# Side-chain substitutions in a minibinder against bacterial ArgJ

This site on the arginine biosynthesis bifunctional protein ArgJ poses a problem of mixed chemistry. Its helices and loops place hydrophobic side chains beside charged groups and exposed backbone, so a binder has to cover nonpolar surface without stranding polar atoms.

Target sequence: MTHPKGFFSFGTNIGIKDKTKDFGVIYSEVPCKATAVFTKNNFPGAPVIVGREHIKSGLLQAIVINSKNSNVATGSVGVANSRAICREIGASLGIPETFVLPSSTGVIGVPLPMELILPACAKVKSLLKPGNLEEVAEAIMTTDTRRKVSFRTIKTDKGHATVYGMAKGAGMIEPNMATMLSYIVTDAQIESELYEILKDCVDKSFNCLSIDSDTSTSDTVALLCNGLAGKADPEEFRAALLEICIDLTKEIAKDGEGATKLVEVRVEKAKTAEQARKIGKSILNSPLIKTAIYGGDPNWGRLVMAIGKVFDEPIPFDGLEIYFGGLAVKGAGPDTLKKLSEYLKKNSEIQVDVVLNTGNYGMKFWGCDLTEGYVKENAYYTT

Starting binder, 64 residues: MEEEPDLMDEELFEEMLEEMRKGGASEEQIEMLKNLPPEERPEMFLEIMNQLGEQQEERERRRR

This is the structural model for those sequences.
């Protein structure tokens, strides 16, 4: 696996979890031009508070991540703890603490086990190995069943650079859980505004994912560019970054709790990006649609209901086209419905196309089916 | 035994009615949907929801 030059990392168990990796560090031997997209929540978790402060310089050199504990809803002590982690990492690596991005994910409302974390921070220099980014991808997992990584190679004026991304998602059943983290590192030098590029890619990928709320308290997507492989064309970089972000988004959706299917919704001929986003998210957030897809039910009425719920984006029925696997569902007869049911039952990746005919904008969204409806119906909500 | 019970169709219909009520649908609009054959309900639901959304947008425009 190709790793970007000058990045060092490790992932290990420091005792937050019983056996699996729970602590990771990514380090660049030189300062990186950096940017991040953070959650819009008015009450963000402590690592987001500190991370927003540190990213203001546009420079990072390390990321420190723990899993199992999100450091959310931990008050001023939680903020002080995130700062102390950055300070200890900075001291250990000989870099400014403001060049350290703190990150935590997991359960909410439990103080960080600083008696485990701070000694691990002090040892960081001795644990770092060249590349080794897969260990970090493992260390950030919570309810994920597997690590999620994607990379691309792009041209530079000195040869080639690697763009390497990792991500983790959260379980759909656990309320108030910190949800998504993604870190992208590259040895490319990018002279364009990194934030604009990253925001565009995030808006077309992670922000099109329907697994968790828009108001997660710890969502972070960070991009670090150390420049050691030379200058890249910004548009080639944007394209590669978008592909990586989409790969990671799909991997999160496939790994949704109890998921058996990836669902891709393509909204076409929308009036605006906002209309497409509202419609696509309404479809993927619908338990009725998720359970129909799991059960092989080509129930287009459920799709129409999800579209109509977005009543501030009126969609004329006559212009509305809906397809499963390329087969039109609106008004389909019994033979076509049977084919649609067979498509839904035998495929693990489901394509839903919704053509609004209100404009020219197109956008894609990702989610999964729902296989845990039995548990929700039968046990926990009776008295 | 079949796995697509009529209860699933009832769930969709009840959810449609609930969303119409949230959007401010009149009892006349609710009865209109109830009196349609099931296969005609999705189109009527969408038309009613579009009307409710247009009414909400008009009210907001007048307050500016």

The binder meets the site through helices 1 and 3. Each trial alters the best design so far, called the incumbent, and is compared with it. All structures and binding changes are computed, not measured.

## 1. E to P at position 19

Binder E19, in helix 1, lies against target K309. The proline variant's predicted affinity is lower than the incumbent's. P19 still touches K309, but the substitution removes a negative charge near the lysine and a backbone NH from the helix. Either loss could contribute.

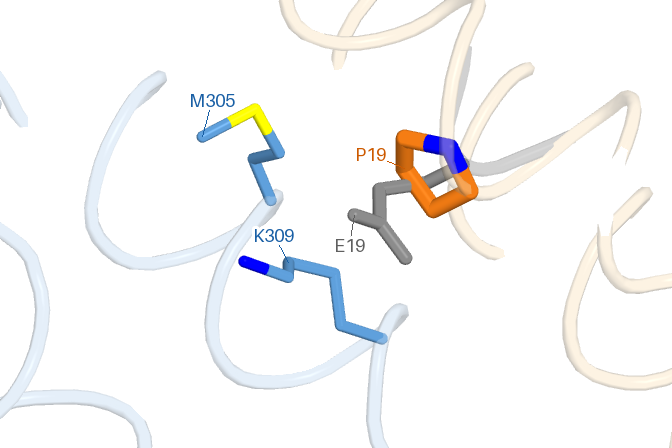
E to P at binder position 19, with the old side chain gray, the new one orange, and target M305 and K309 blue. Here and below, any dashes link polar atoms that lie close in one sampled model; the discussion ignores those that don't recur across predictions.

## 2. M to L at position 49

Binder M49, in helix 3, rests on target G308 and F311. With leucine here, the interface is predicted to become far weaker. No reliable binding arrangement emerges, so there are no new contacts to inspect. Both side chains are hydrophobic, which suggests a problem of shape: leucine is shorter, branched and less adaptable.

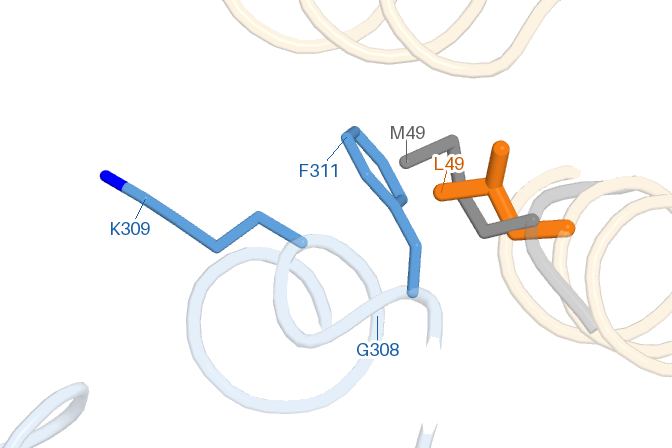
M to L at binder position 49, with target G308, K309 and F311.

## 3. L to N at position 46

Binder L46 sits among target V304, I307 and F317. Asparagine at this position greatly weakens predicted binding, and the binder's placement becomes uncertain. Asparagine is close to leucine in size, so the likely cost is a polar amide giving up water for a hydrophobic patch.

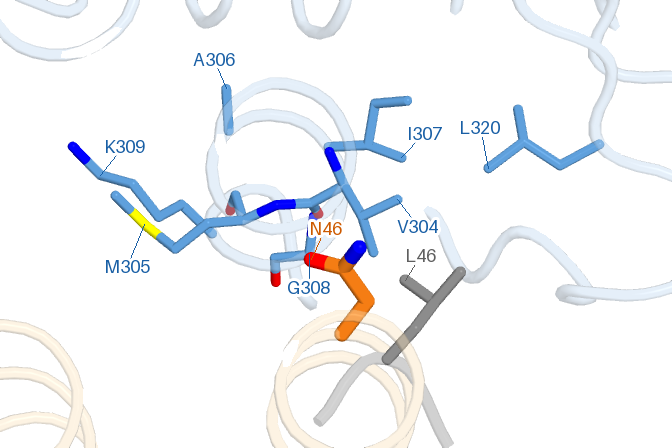
L to N at binder position 46, overlaid on the earlier design's pose near target V304, I307, G308 and L320.

## 4. N to M at position 50

Binder N50 touches target P314 and hydrogen bonds to the backbone of target I315. Introducing methionine brings a large decline in predicted binding, with no dependable model of the complex. Methionine cannot reproduce the amide's hydrogen bond, which may be what fixes helix 3 against this loop.

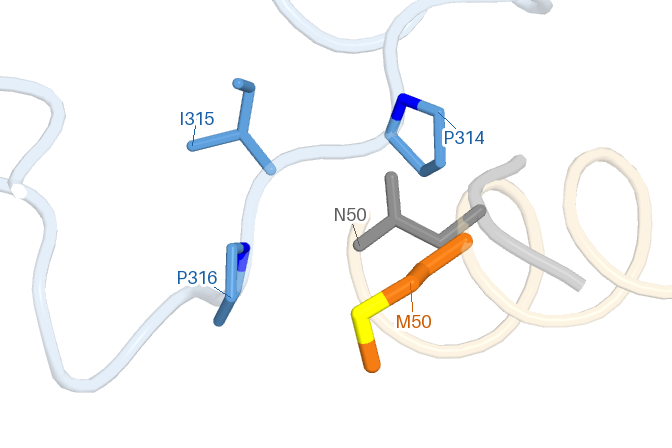
N to M at binder position 50, with target P314, I315 and P316.

## 5. E to Y at position 43, L to F at position 46, M to S at position 49

Binder E43 touches target F317 near the like-charged D318. Binder L46 contacts target V304, I307 and F317, while binder M49 meets target G308 and F311. The combined variant's computed affinity falls below the incumbent's.

Y43 keeps F317, F46 additionally reaches target G308, I315 and L320, and S49 hydrogen bonds to the G308 backbone while retaining F311. Elsewhere, binder L52 gains F311, binder E15 loses target L288, and binder P42 trades target W300 and V304 for F317. The binder may be shifting unfavorably, but no single substitution can be blamed.

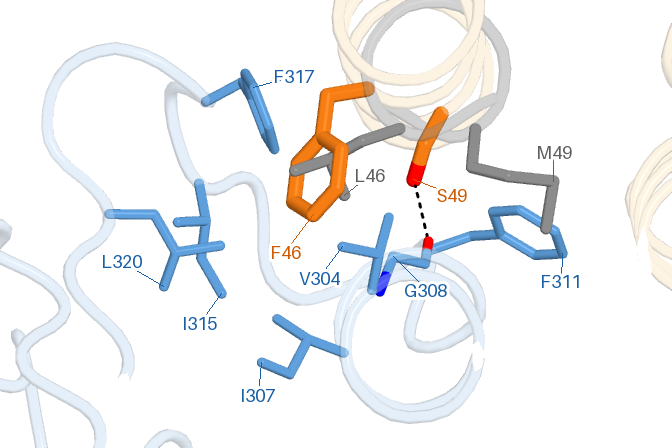
L to F at binder position 46 and M to S at position 49, with target V304, I307, G308, F311 and F317.

## 6. E to R at position 43

Binder E43 lies on target F317, with its carboxylate near that of target D318. Under this substitution, the modelled interface becomes stronger. R43 keeps the F317 contact and forms a salt bridge with D318, so the gain probably comes from turning repulsion into attraction. This variant becomes the incumbent.

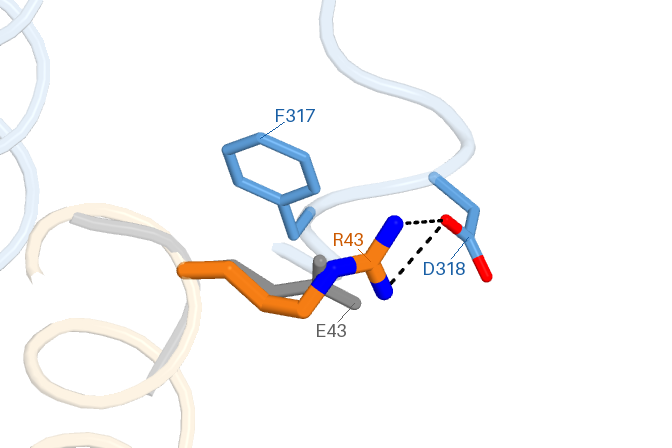
E to R at binder position 43, with target F317 and D318.

## 7. L to Y at position 12

Binder L12, in helix 1, fits against target G301, R302 and M305. Tyrosine here weakens predicted binding.

Y12 keeps those partners and hydrogen bonds to the G301 backbone, while binder D6 and L7 reach target N299. However, binder M16 loses target M305, and binder M49 loses target F311. The larger ring seems to disturb packing that is worth more than the additions.

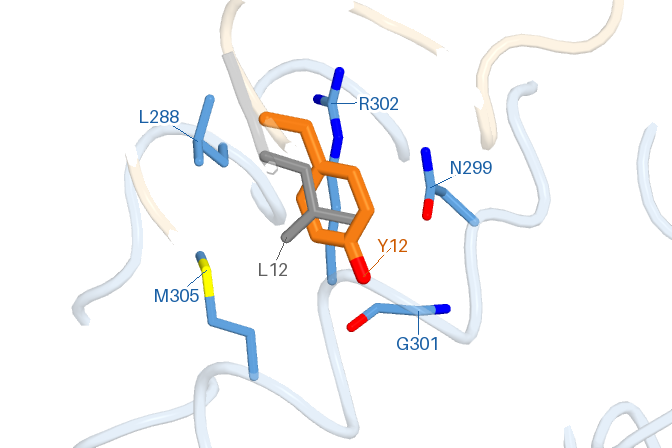
L to Y at binder position 12, with target N299, G301, R302 and M305.

## 8. M to R at position 16, E to L at position 19, N to H at position 50

Binder M16 touches target M305, binder E19 touches target K309, and binder N50 engages target P314 and the I315 backbone. Together, the substitutions produce a steep decline in predicted binding and leave the binding mode unresolved. A more positive helix 1 near K309 and a disrupted backbone hydrogen bond are plausible causes that this trial cannot separate.

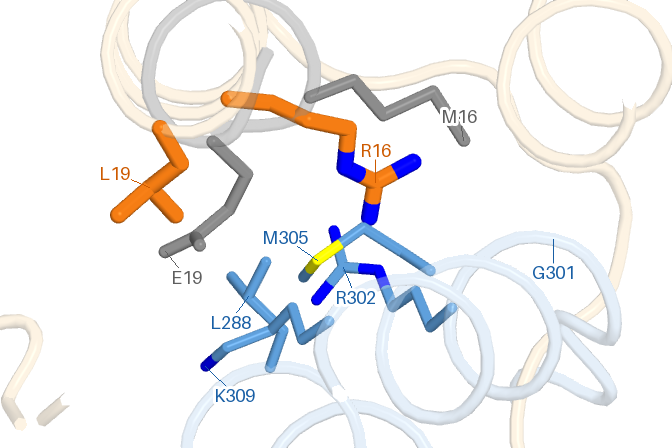
M to R at binder position 16 and E to L at position 19, overlaid on the earlier design's pose near target R302, M305 and K309.

## 9. M to Y at position 49

Binder M49 contacts target G308 and F311 in the incumbent. The tyrosine variant's expected affinity is far lower, and it cannot be placed reliably on the target. Leucine is similarly disruptive, whereas the serine-containing variant of trial 5 still docks. This space may therefore exclude branched or bulky side chains, although serine is never tested alone.

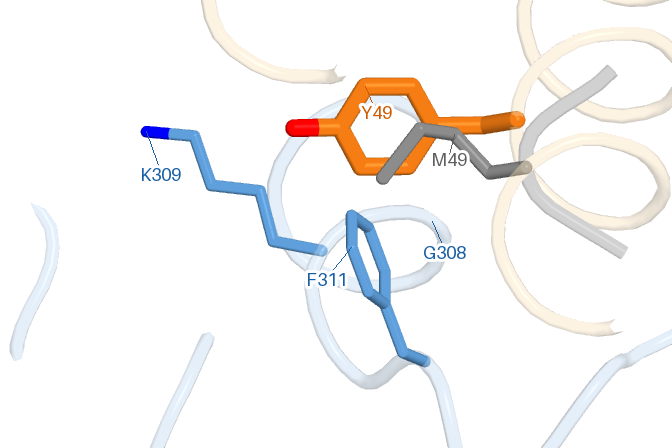
M to Y at binder position 49, with target G308, K309 and F311.

## 10. E to H at position 19

Binder E19 sits against target K309. With histidine in its place, the computed interface becomes weaker. H19 retains that contact, and binder L7 gains one with target W300. Histidine and proline both remove the negative charge beside K309, so lost attraction is a plausible shared explanation.

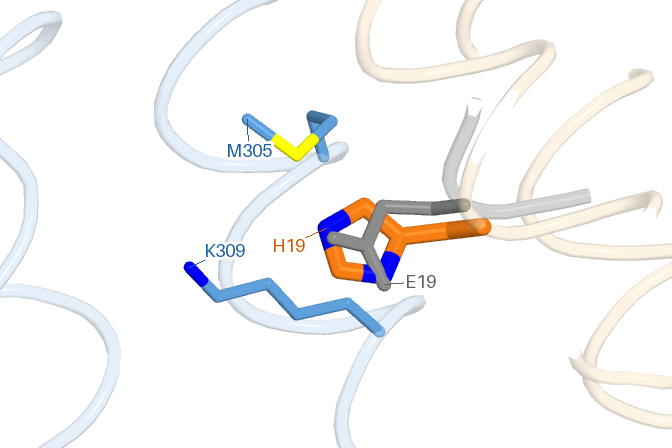
E to H at binder position 19, with target M305 and K309.

## 11. G to Y at position 53

Binder G53, in helix 3, only grazes target F311. Placing tyrosine here strengthens predicted binding. Y53 lies across target F311, D312 and P314, although binder M49 loses target G308. The ring probably covers loop surface that glycine leaves open, and replacing glycine may also steady the helix. Y53 joins R43 in the incumbent.

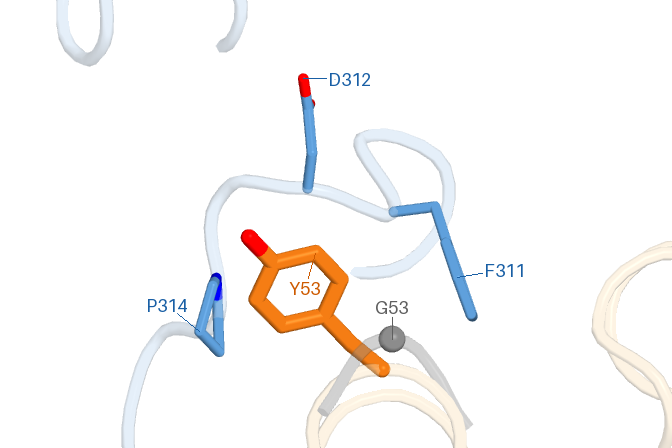
G to Y at binder position 53, with target F311, D312 and P314.

## 12. R to Q at position 64

Binder R64, at the C terminus, has no persistent contact with the target. Introducing glutamine gives essentially no shift in predicted binding. Q64 also finds no partner, consistent with a position outside the interface, and the incumbent keeps arginine.

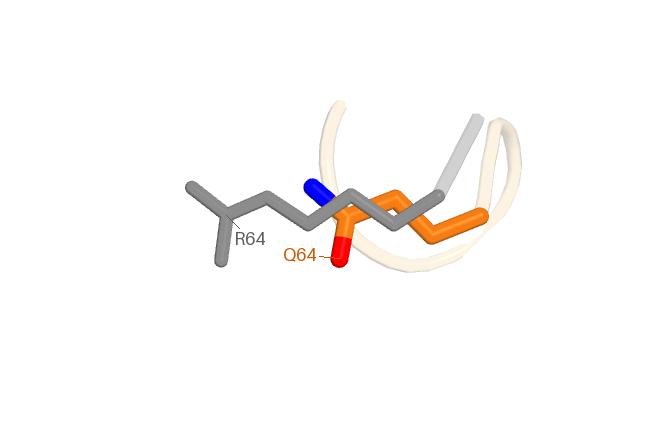
R to Q at binder position 64, with no target residue close enough to draw.

## 13. E to W at position 4

Binder E4, in the N-terminal loop, makes no lasting target contact. The tryptophan variant's predicted affinity is about the same as the incumbent's. W4 reaches target L337, but a peripheral contact from a presumably mobile segment may be worth little. The substitution is not retained.

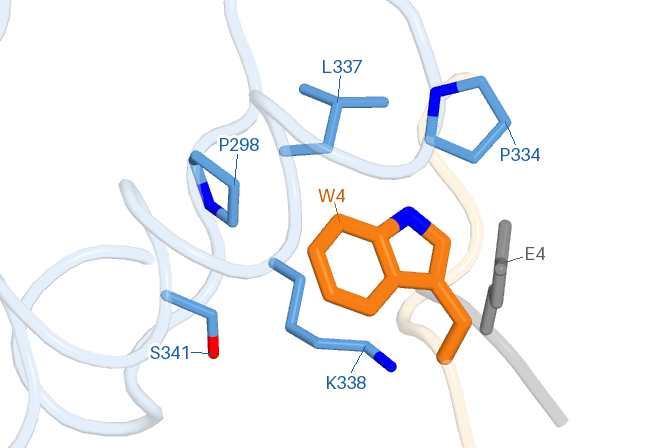
E to W at binder position 4, with target P298, P334, L337, K338 and S341.

## 14. M to S at position 8, G to H at position 23, E to Q at position 57

Binder M8 and E57 have no stable target partners, while binder G23, in helix 1, just brushes target F311. Under these substitutions, the interface is predicted to become stronger.

H23 rests on F311, S8 and Q57 remain unengaged, and binder D9 gains a hydrogen bond to target N299. Ring packing by H23 is a plausible contributor, as is a loop adjustment around S8, but neither is isolated. All three substitutions are carried forward.

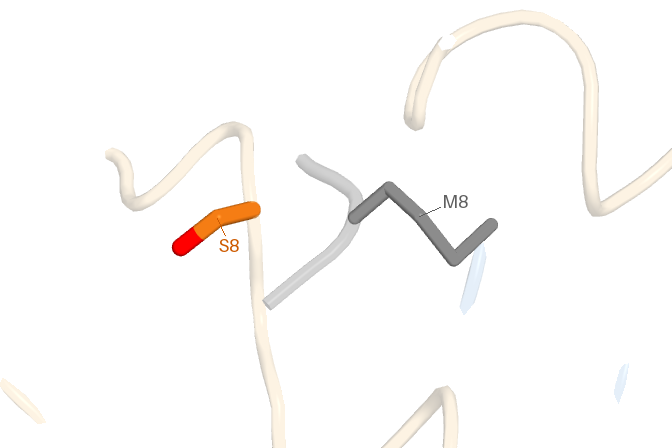
M to S at binder position 8, with no target residue near enough to show.

## 15. L to G at position 12, F to P at position 45, L to A at position 46

Binder L12 covers target G301, R302 and M305, binder F45 meets target M305 and G308, and binder L46 touches target V304 and F317. This combination sharply weakens predicted binding, and no trustworthy complex results. It strips hydrophobic bulk from both contact helices and puts proline inside helix 3. Packing and folding may both suffer, in unknown proportions.

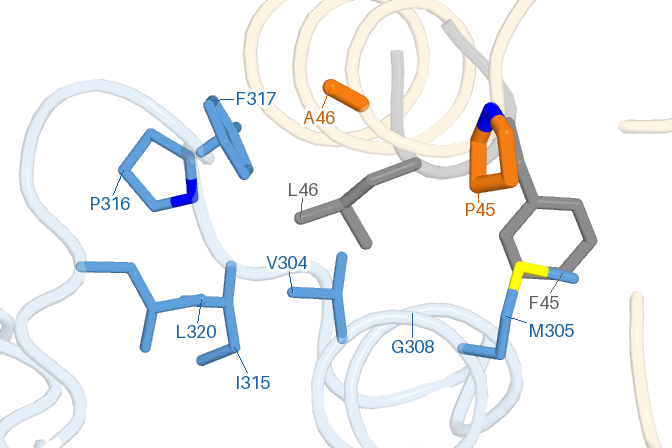
L to A at binder position 46 and F to P at position 45, with target V304, M305, G308 and F317.

## 16. Y to K at position 53

Binder Y53 spans target F311, D312 and P314. Introducing lysine brings a decline in predicted binding.

K53 hydrogen bonds to the backbone of target G308, V310 and E313, and touches F311, E313 and P314. Binder Q56 gains target F311, while binder E15 loses target M305. The hydrogen bonds may not repay the cost of drawing a charged amine out of water and giving up a broad aromatic face.

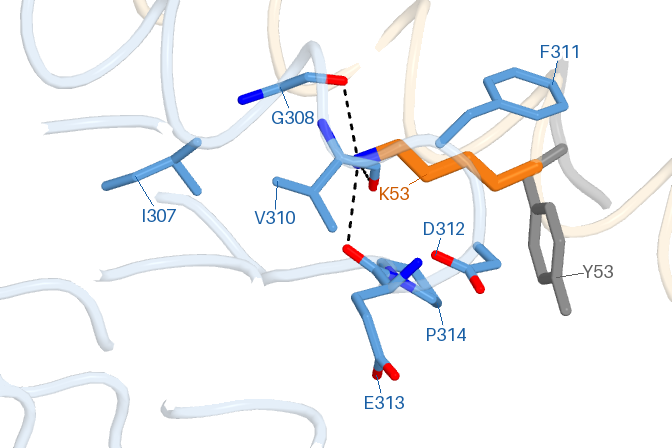
Y to K at binder position 53, with target G308, V310, F311, E313 and P314.

## The best design and what the site favors

The best design comes from trial 14, and its predicted binding is far better than the starting design's. It carries S8, H23, R43, Y53 and Q57, and its interface is modelled with confidence.

Final sequence: MEEEPDLSDEELFEEMLEEMRKHGASEEQIEMLKNLPPEERPRMFLEIMNQLYEQQQERERRRR

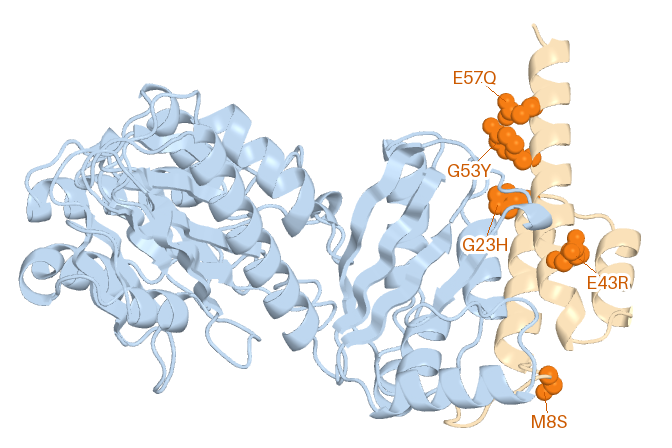
The final complex, with the target pale blue, the binder pale orange, and side chains that differ from the start as orange spheres.

The predictions favor a hydrophobic center, with binder L12, M16, P42, F45 and L46 covering the target surface around G301, V304, M305 and F317. Leucine is preferred among the residues tried at binder positions 12 and 46, and flexible methionine at position 49. Target F311 offers room for rings nearby: binder Y53 helps on its own, while the support for binder H23 comes from a combined trial.

Around this center, the predictions favor matched polar groups. These are asparagine at binder position 50 for the target I315 backbone, arginine at position 43 for target D318, and glutamate at position 19 near target K309. In the final model, binder D9 and E11 also pair with target R302, and binder E15 with K309, although no trial alters them.

The predictions disfavor a polar amide at binder position 46, branching or bulk at position 49, and loss of the amide at position 50. Proline in a contact helix appears only in variants predicted to bind less well. Changes near the termini offer little, and added contacts tend not to help when they displace established packing.